# A nanobody interface on a Capnocytophaga MerR family regulator

The nanobody covered a largely helical surface of its target, a MerR family transcriptional regulator from Capnocytophaga. The site mixed aromatic, aliphatic and charged side chains and extended into adjoining loops. All structures and effects on binding were computed rather than measured.

Target sequence: MEERISKEEIIRLYNIEVSFFNDLVSSGLIQTEVINNTTYLHYDQLSAFERFTNWHYDLEVNMAGLEIIHHLLEQIEALKR

Starting nanobody: EVQLVESGGGLVQAGGSLRLSCAASGFTSSLPLMDWYRQAPGKQRVVVASIFETGVTLYSNSVKGRFTISRDNAKNTVYLQMNSLKPEDTAVYYCAAFRVGASSSDFDYWGQGTQVTVSS

Backbone model:
Amino acid sequence: MEERISKEEIIRLYNIEVSFFNDLVSSGLIQTEVINNTTYLHYDQLSAFERFTNWHYDLEVNMAGLEIIHHLLEQIEALKR
Amino acid sequence: EVQLVESGGGLVQAGGSLRLSCAASGFTSSLPLMDWYRQAPGKQRVVVASIFETGVTLYSNSVKGRFTISRDNAKNTVYLQMNSLKPEDTAVYYCAAFRVGASSSDFDYWGQGTQVTVSS
Repeated sequence: MEERISKEEIIRLYNIEVSFFNDLVSSGLIQTEVINNTTYLHYDQLSAFERFTNWHYDLEVNMAGLEIIHHLLEQIEALKR
Repeated sequence: EVQLVESGGGLVQAGGSLRLSCAASGFTSSLPLMDWYRQAPGKQRVVVASIFETGVTLYSNSVKGRFTISRDNAKNTVYLQMNSLKPEDTAVYYCAAFRVGASSSDFDYWGQGTQVTVSS
């Protein structure tokens, strides 16, 4: 069984804006695959996708804020090593 | 193994207060981000408060001014002080912890949830 979900199904299940999904991909916050002209999110990206979606819609963090938060968290984790 | 365990839920009358705790175990270093989520009957789970290991906090508009998230990094424990409770706060409350991986892989950890019921 393939462990991935289509972009169309994600948009429907999570009731999000297509532009938001596209922004997450173009900013590099989530990774996708294109297979036969269909965009897929692998299940190992789903928790990251859900976190960004929750912060955006529930806590009102805009795309710039998400990018800054993610970058800083990566830097913090790198410094702890 | 890594575990998050919530406690402190219960039944309370509107206007009352509860304090939730989430104890994290099995982690080798402090968690950069810990959240409280809630899921009301028939609704999707939503985040209500986030706290960074630095102490910076974020709140949803529905709980600002009434709920306070805090953490004790030495104990790997996060708290949610819930004041001025309303019936609409009735939900299962979940603690979550997040860590960002090197190659955009994230690590998510979730507790089992604790029920909060606010009667009118």

Numbering is sequential along each chain and follows no antibody scheme. Each round was made on, and compared with, the working design, meaning the best so far. Edits were carried forward only if they improved it.

## The nonpolar patch and its charged neighbours

For this binder, the CDR1 edit L33D in round 1 was predicted to hinder binding. L33 had rested against target W55, and the variant could not be placed reliably. A carboxylate was probably a poor substitute for leucine against the indole ring.

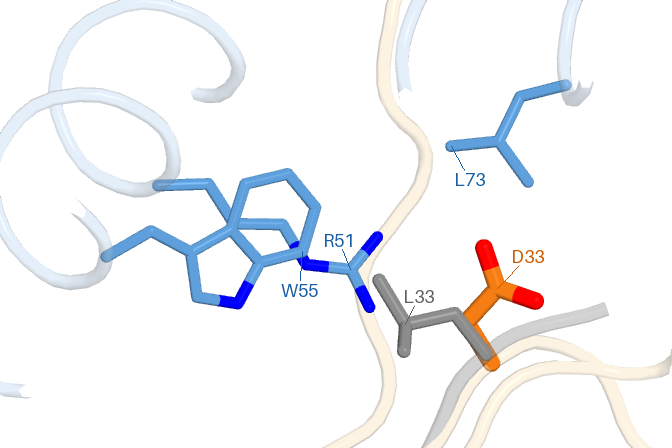
L33D near target R51, W55 and L73, with the old side chain in gray, the new one in orange and target residues in blue. The close-ups each come from a single predicted structure, whose polar contacts are dashed; some don't hold up in repeat predictions, and the text doesn't count them.

When D106K was made in CDR3 in round 2, predicted binding went down. D106 had lain against target A48 and R51, forming a salt bridge with the arginine. No dependable pose emerged for the lysine variant, which plausibly turned that attraction into repulsion.

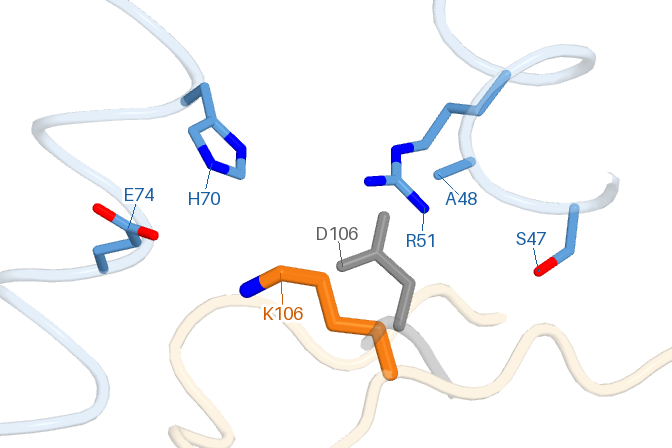
D106K laid onto the earlier pose, with target S47, A48 and R51.

What L58T, R99A and V100E did together in round 3 was reduce predicted binding. In CDR2, L58 had contacted target L59, while in CDR3, R99 had paired with target E77 and V100 had covered target L73. Losing a charge pair and nonpolar surface could explain the result, but the new pose was uncertain and no edit could be singled out.

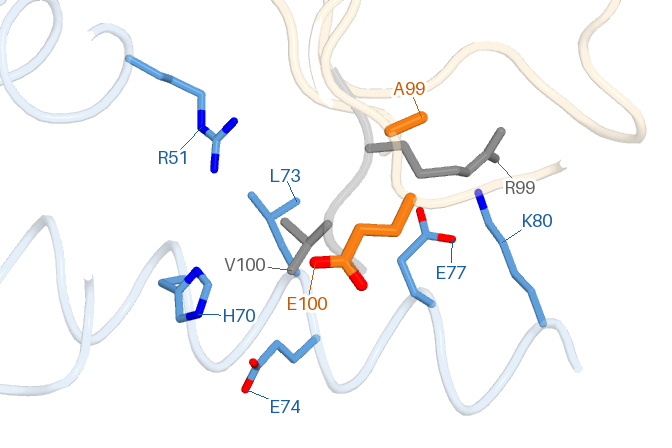
V100E and R99A laid onto the earlier pose, with target L73, E74 and E77.

For this binder, D106E in round 4 was computed to be binding-neutral and was not kept. Glutamate preserved the salt bridge to target R51 and the contact with A48, adding a hydrogen bond to the A48 backbone. Either acid appeared to suit the position.

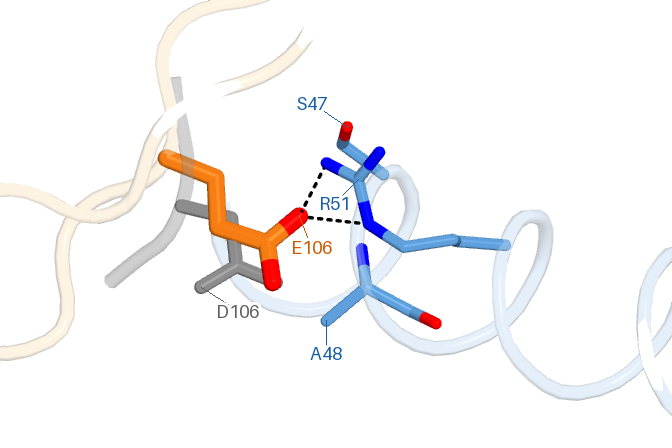
D106E beside target S47, A48 and R51.

When P32H, D35V and F98D were combined in round 5, modelled binding fell. In CDR1, P32 had grazed target E77 and K80, and D35 had grazed target W55. F98 in CDR3 had lain against target R51. An aspartate might have paired with that arginine, but it also removed an aromatic surface. Without a reliable pose or separate variants, the cause remained open.

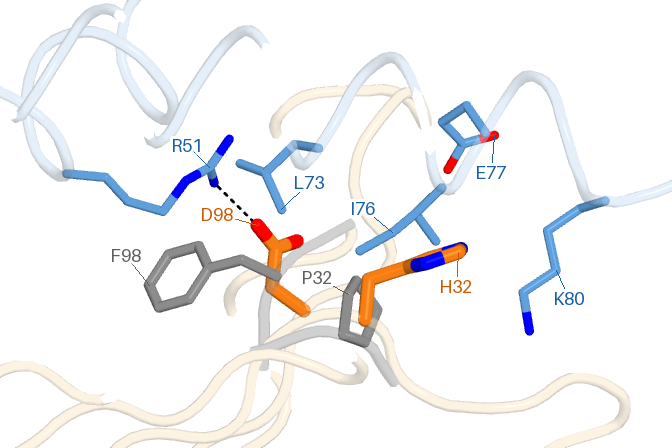
P32H and F98D with target R51, E77 and K80.

The effect of S50R in round 6 was to reduce predicted binding. This CDR2 serine had only brushed target W55 and L59. The variant's placement was unresolved, though a long, charged side chain probably fitted poorly beside these nonpolar residues.

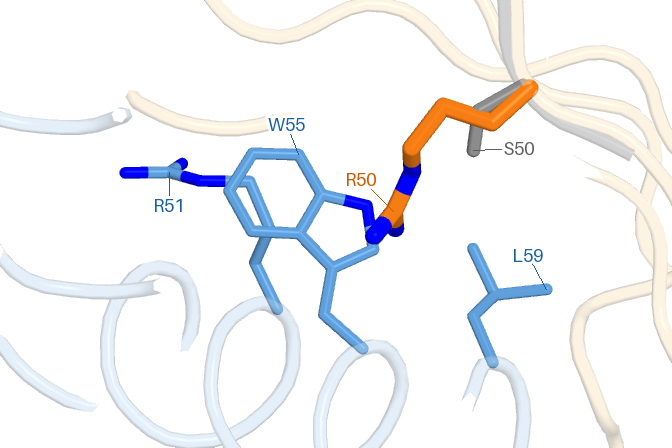
S50R laid onto the earlier pose, with target R51, W55 and L59.

In round 7, L58V, D106W and D108V were jointly predicted to be binding-neutral. V58 retained the contact with target L59. Both salt bridges to target R51 disappeared, and V108 scarcely reached target S47, but W106 spread across target S47, A48, R51, F52, W55, H70 and L73. Binder Y37 and S104 also gained hydrogen bonds to target R51 and E74, respectively. The new contacts may have offset the lost charge pairs. The working design stayed unchanged.

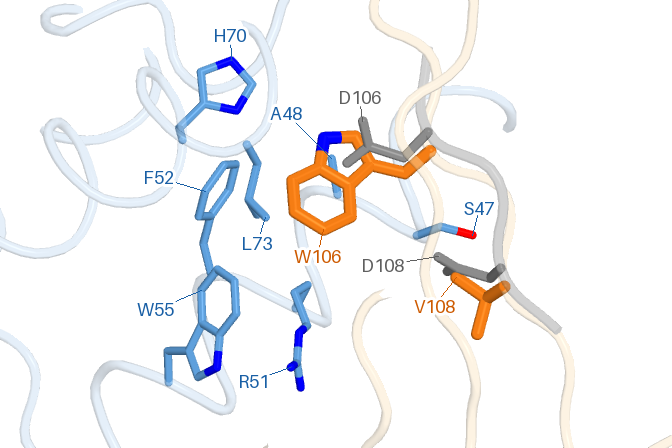
D106W and D108V with target S47, R51, F52, W55, H70 and L73.

## The flanks of the site

When S30D was made in CDR1 in round 8, predicted binding stayed put. Both residues hydrogen-bonded to target K80 through the backbone, which probably made the side chain's identity less important.

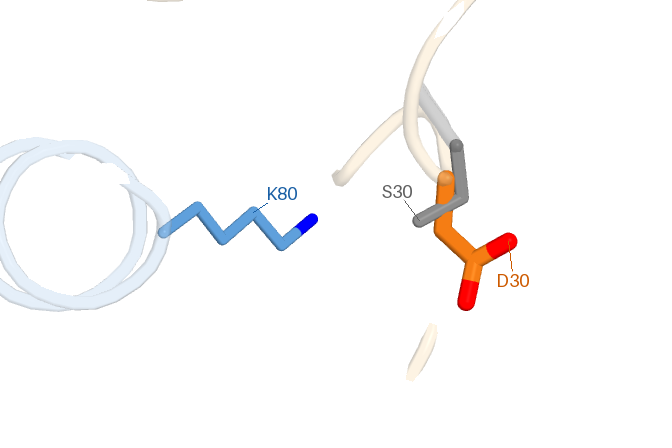
S30D beside target K80.

What E53N did in round 9 was weaken modelled binding. This CDR2 glutamate had formed a salt bridge with target K80. The variant gave no trustworthy pose, but a shorter, uncharged amide could not have supplied the same charge pairing, a likely reason for the loss.

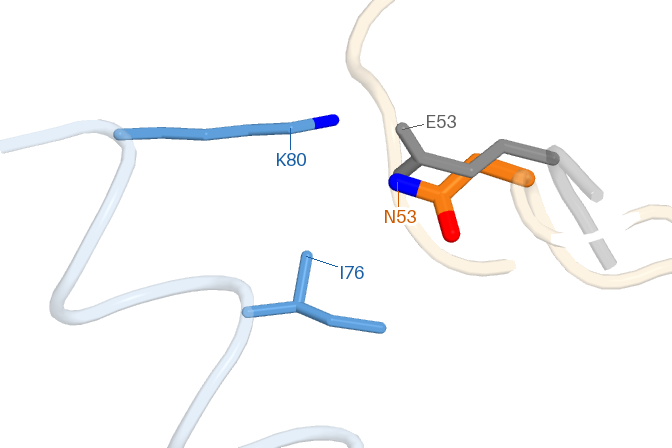
E53N with target I76 and K80.

For this binder, L58W in round 10 was expected to hinder binding. Leucine had fitted against target L59, whereas the tryptophan's contacts could not be established. Since valine had kept that contact in round 7, excess bulk was a plausible explanation.

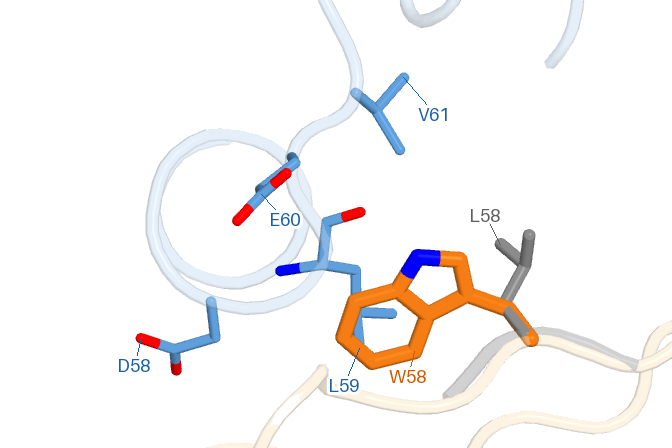
L58W laid onto the earlier pose, with target D58, L59, E60 and V61.

With Y59S in round 11, computed binding held steady. Tyrosine and serine at this CDR2 position each made only glancing contact with target L59, suggesting that the ring contributed little to the interface.

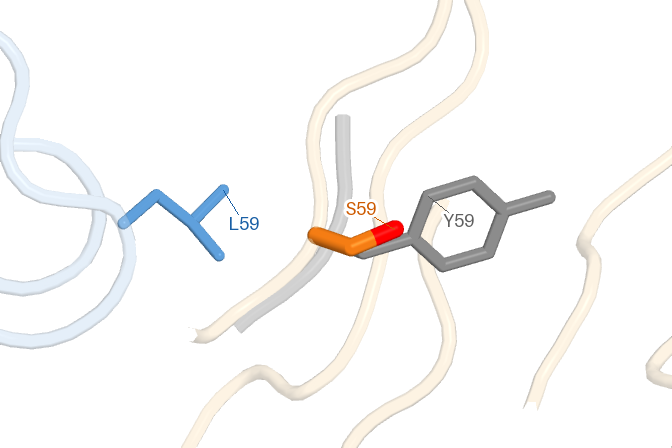
Y59S near target L59.

What S104E did in round 12 was leave predicted binding about as it was. The CDR3 serine had skimmed target Q31 and Q45, and glutamate found no consistent partner. Little appeared to be lost or gained, and the starting sequence remained the working design.

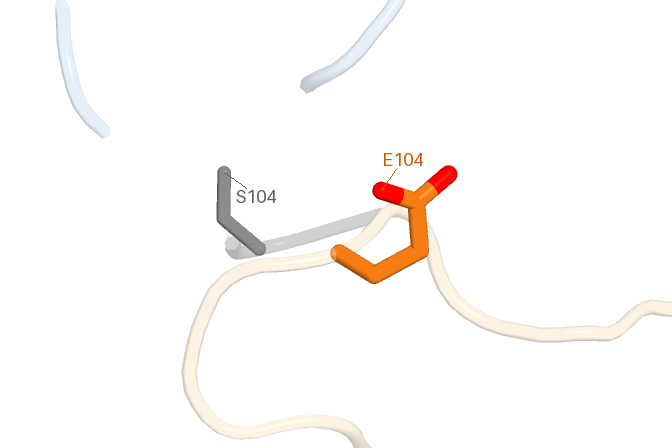
S104E with the old binder laid onto the new pose and no target residue close enough to draw.

For this binder, the CDR1 edit L31F in round 13 was predicted to help binding, and it entered the working design. Leucine had made no stable target contact, and phenylalanine only just reached target K80. The contacts did not explain the gain.

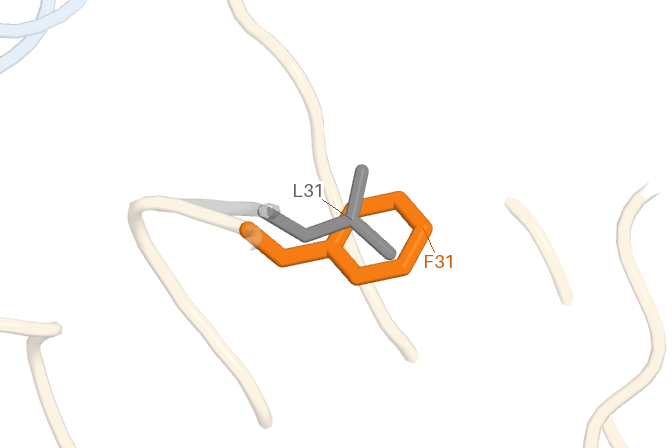
L31F, with no target residue close enough to draw.

## CDR3 and CDR2 along the target helices

When A102P, D106E and F107T were made in CDR3 in round 14, predicted binding went up, and all three were carried forward. A102 had lightly touched target R81, and proline also brushed E74. E106 kept the aspartate's packing and salt bridge with target R51, adding packing against S47 and A48 and a hydrogen bond to S47. T107 grazed target S47, whereas F107 had lacked a regular partner.

Elsewhere, binder L33 gained contact with target L73. A backbone hydrogen bond to target Q45 passed from binder S104 to S103, and S104 bonded to the backbone of target L29. The loop seemed to have settled differently, although this round alone could not assign the gain to one edit.

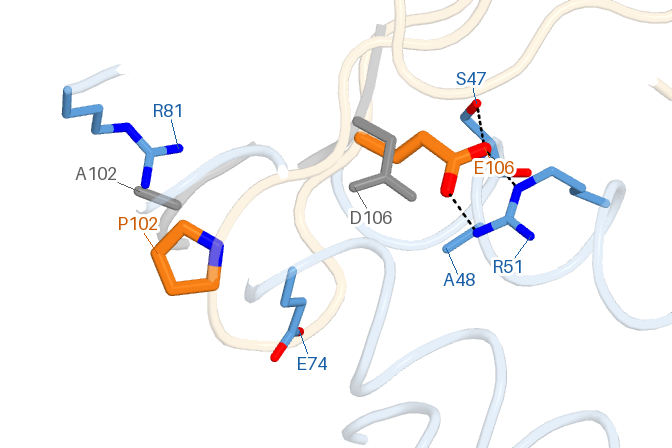
D106E and A102P with target S47, A48, R51, E74 and R81.

The effect of G101Y in round 15 was to reduce predicted binding sharply, and it was discarded. Glycine had made marginal contact with target E74 and R81. Tyrosine packed against R81, and binder D108 gained a hydrogen bond to target S47, but the bond from binder S103 to target Q45 was lost. These changes hardly accounted for so large a drop. The loop may have needed glycine's small size or backbone freedom.

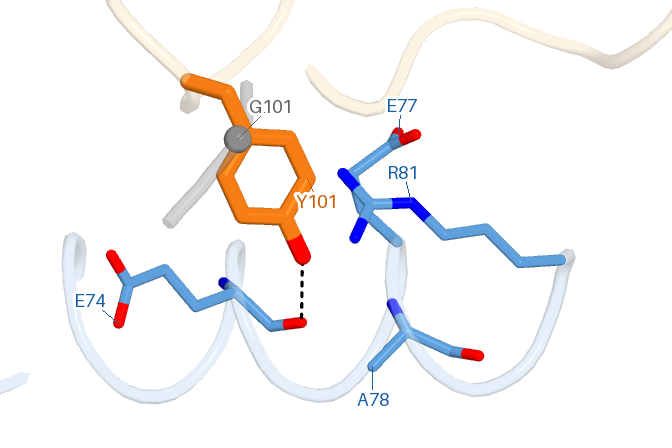
G101Y with target E74, E77, A78 and R81.

For this binder, S105Q in round 16 was modelled as binding-neutral and was not retained. Serine had scarcely met target D44, while glutamine lay against it and formed a hydrogen bond. That bond may merely have replaced similar bonds to water.

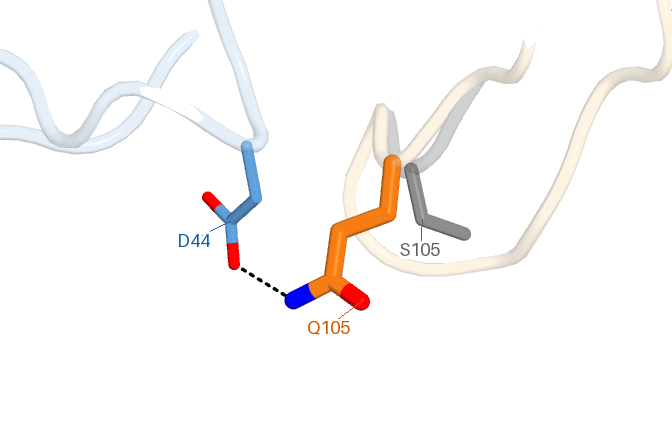
S105Q beside target D44.

When P102A restored the original alanine in round 17, predicted binding went down, so proline stayed. Alanine kept the faint contact with target E74 but lost that with R81. This reversal isolated a contribution from proline in the round 14 combination. With contacts so light, it probably acted by restricting the loop's shape.

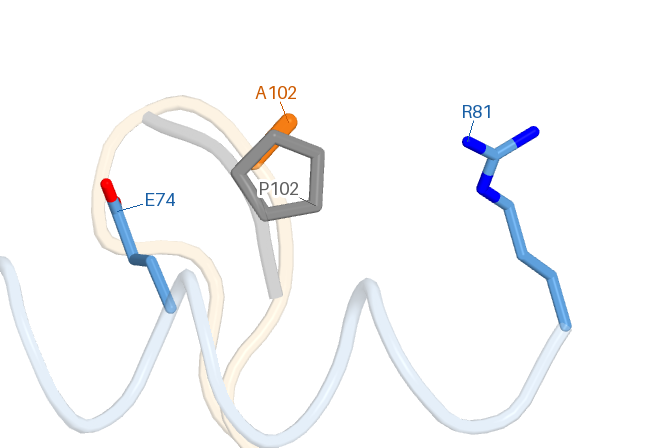
P102A with target E74 and R81.

What the CDR2 edit F52I did in round 18 was boost predicted binding, and it was adopted. Phenylalanine had contacted target W55, I69 and L73 in the working design. Isoleucine kept only L73, while binder S50 now settled against target W55. The smaller, branched side chain may have allowed its neighbour a closer fit.

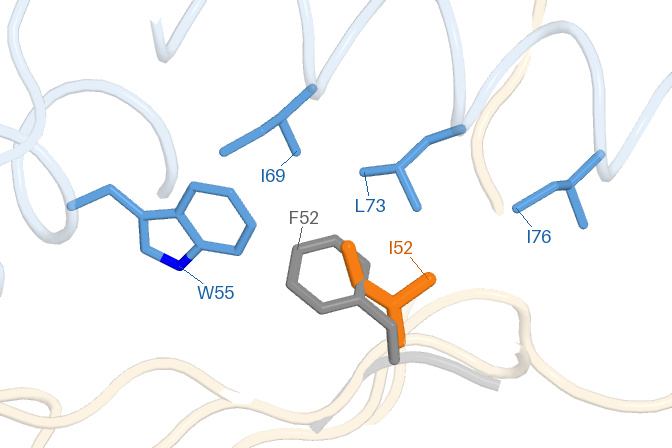
F52I with target W55, I69, L73 and I76.

## The whole interface

The best design carried L31F, F52I, A102P, D106E and F107T. Its predicted binding was far better than that of the starting nanobody, and its interface was modelled with moderate confidence.

Final nanobody: EVQLVESGGGLVQAGGSLRLSCAASGFTSSFPLMDWYRQAPGKQRVVVASIIETGVTLYSNSVKGRFTISRDNAKNTVYLQMNSLKPEDTAVYYCAAFRVGPSSSETDYWGQGTQVTVSS

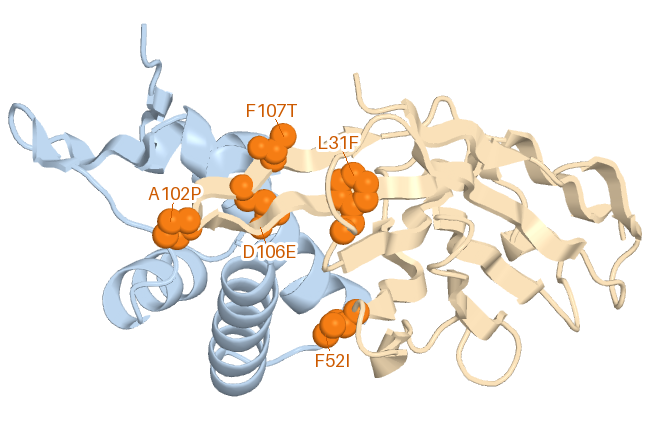
The final complex, with the target in pale blue, the binder in pale orange and side chains that differ from the start as orange spheres.

The predictions favored medium-sized nonpolar side chains over target W55, L59 and L73, supplied by binder L33, I52, L58 and V100, with a small serine at position 50. Around this patch they favored complementary charges: binder E53 with target K80, binder R99 with target E77, and an acid at binder position 106 with target R51, which binder F98 also covered. Tryptophan at 106 was tolerated in one combination, and positions 98 to 100 were tested only in groups. The unedited framework residues Y37, V46, V47 and N61 held the target stretch from N54 to E60.

In the binder's loops, the predictions favored F31, G101 and P102 despite their sparse contacts. They argued against aspartate at 33, positive charge at 50 or 106, loss of the acid at 53, and large aromatic rings at 58 or 101. Overall, they favored well-fitted nonpolar packing bordered by matched charges over simply adding contacts.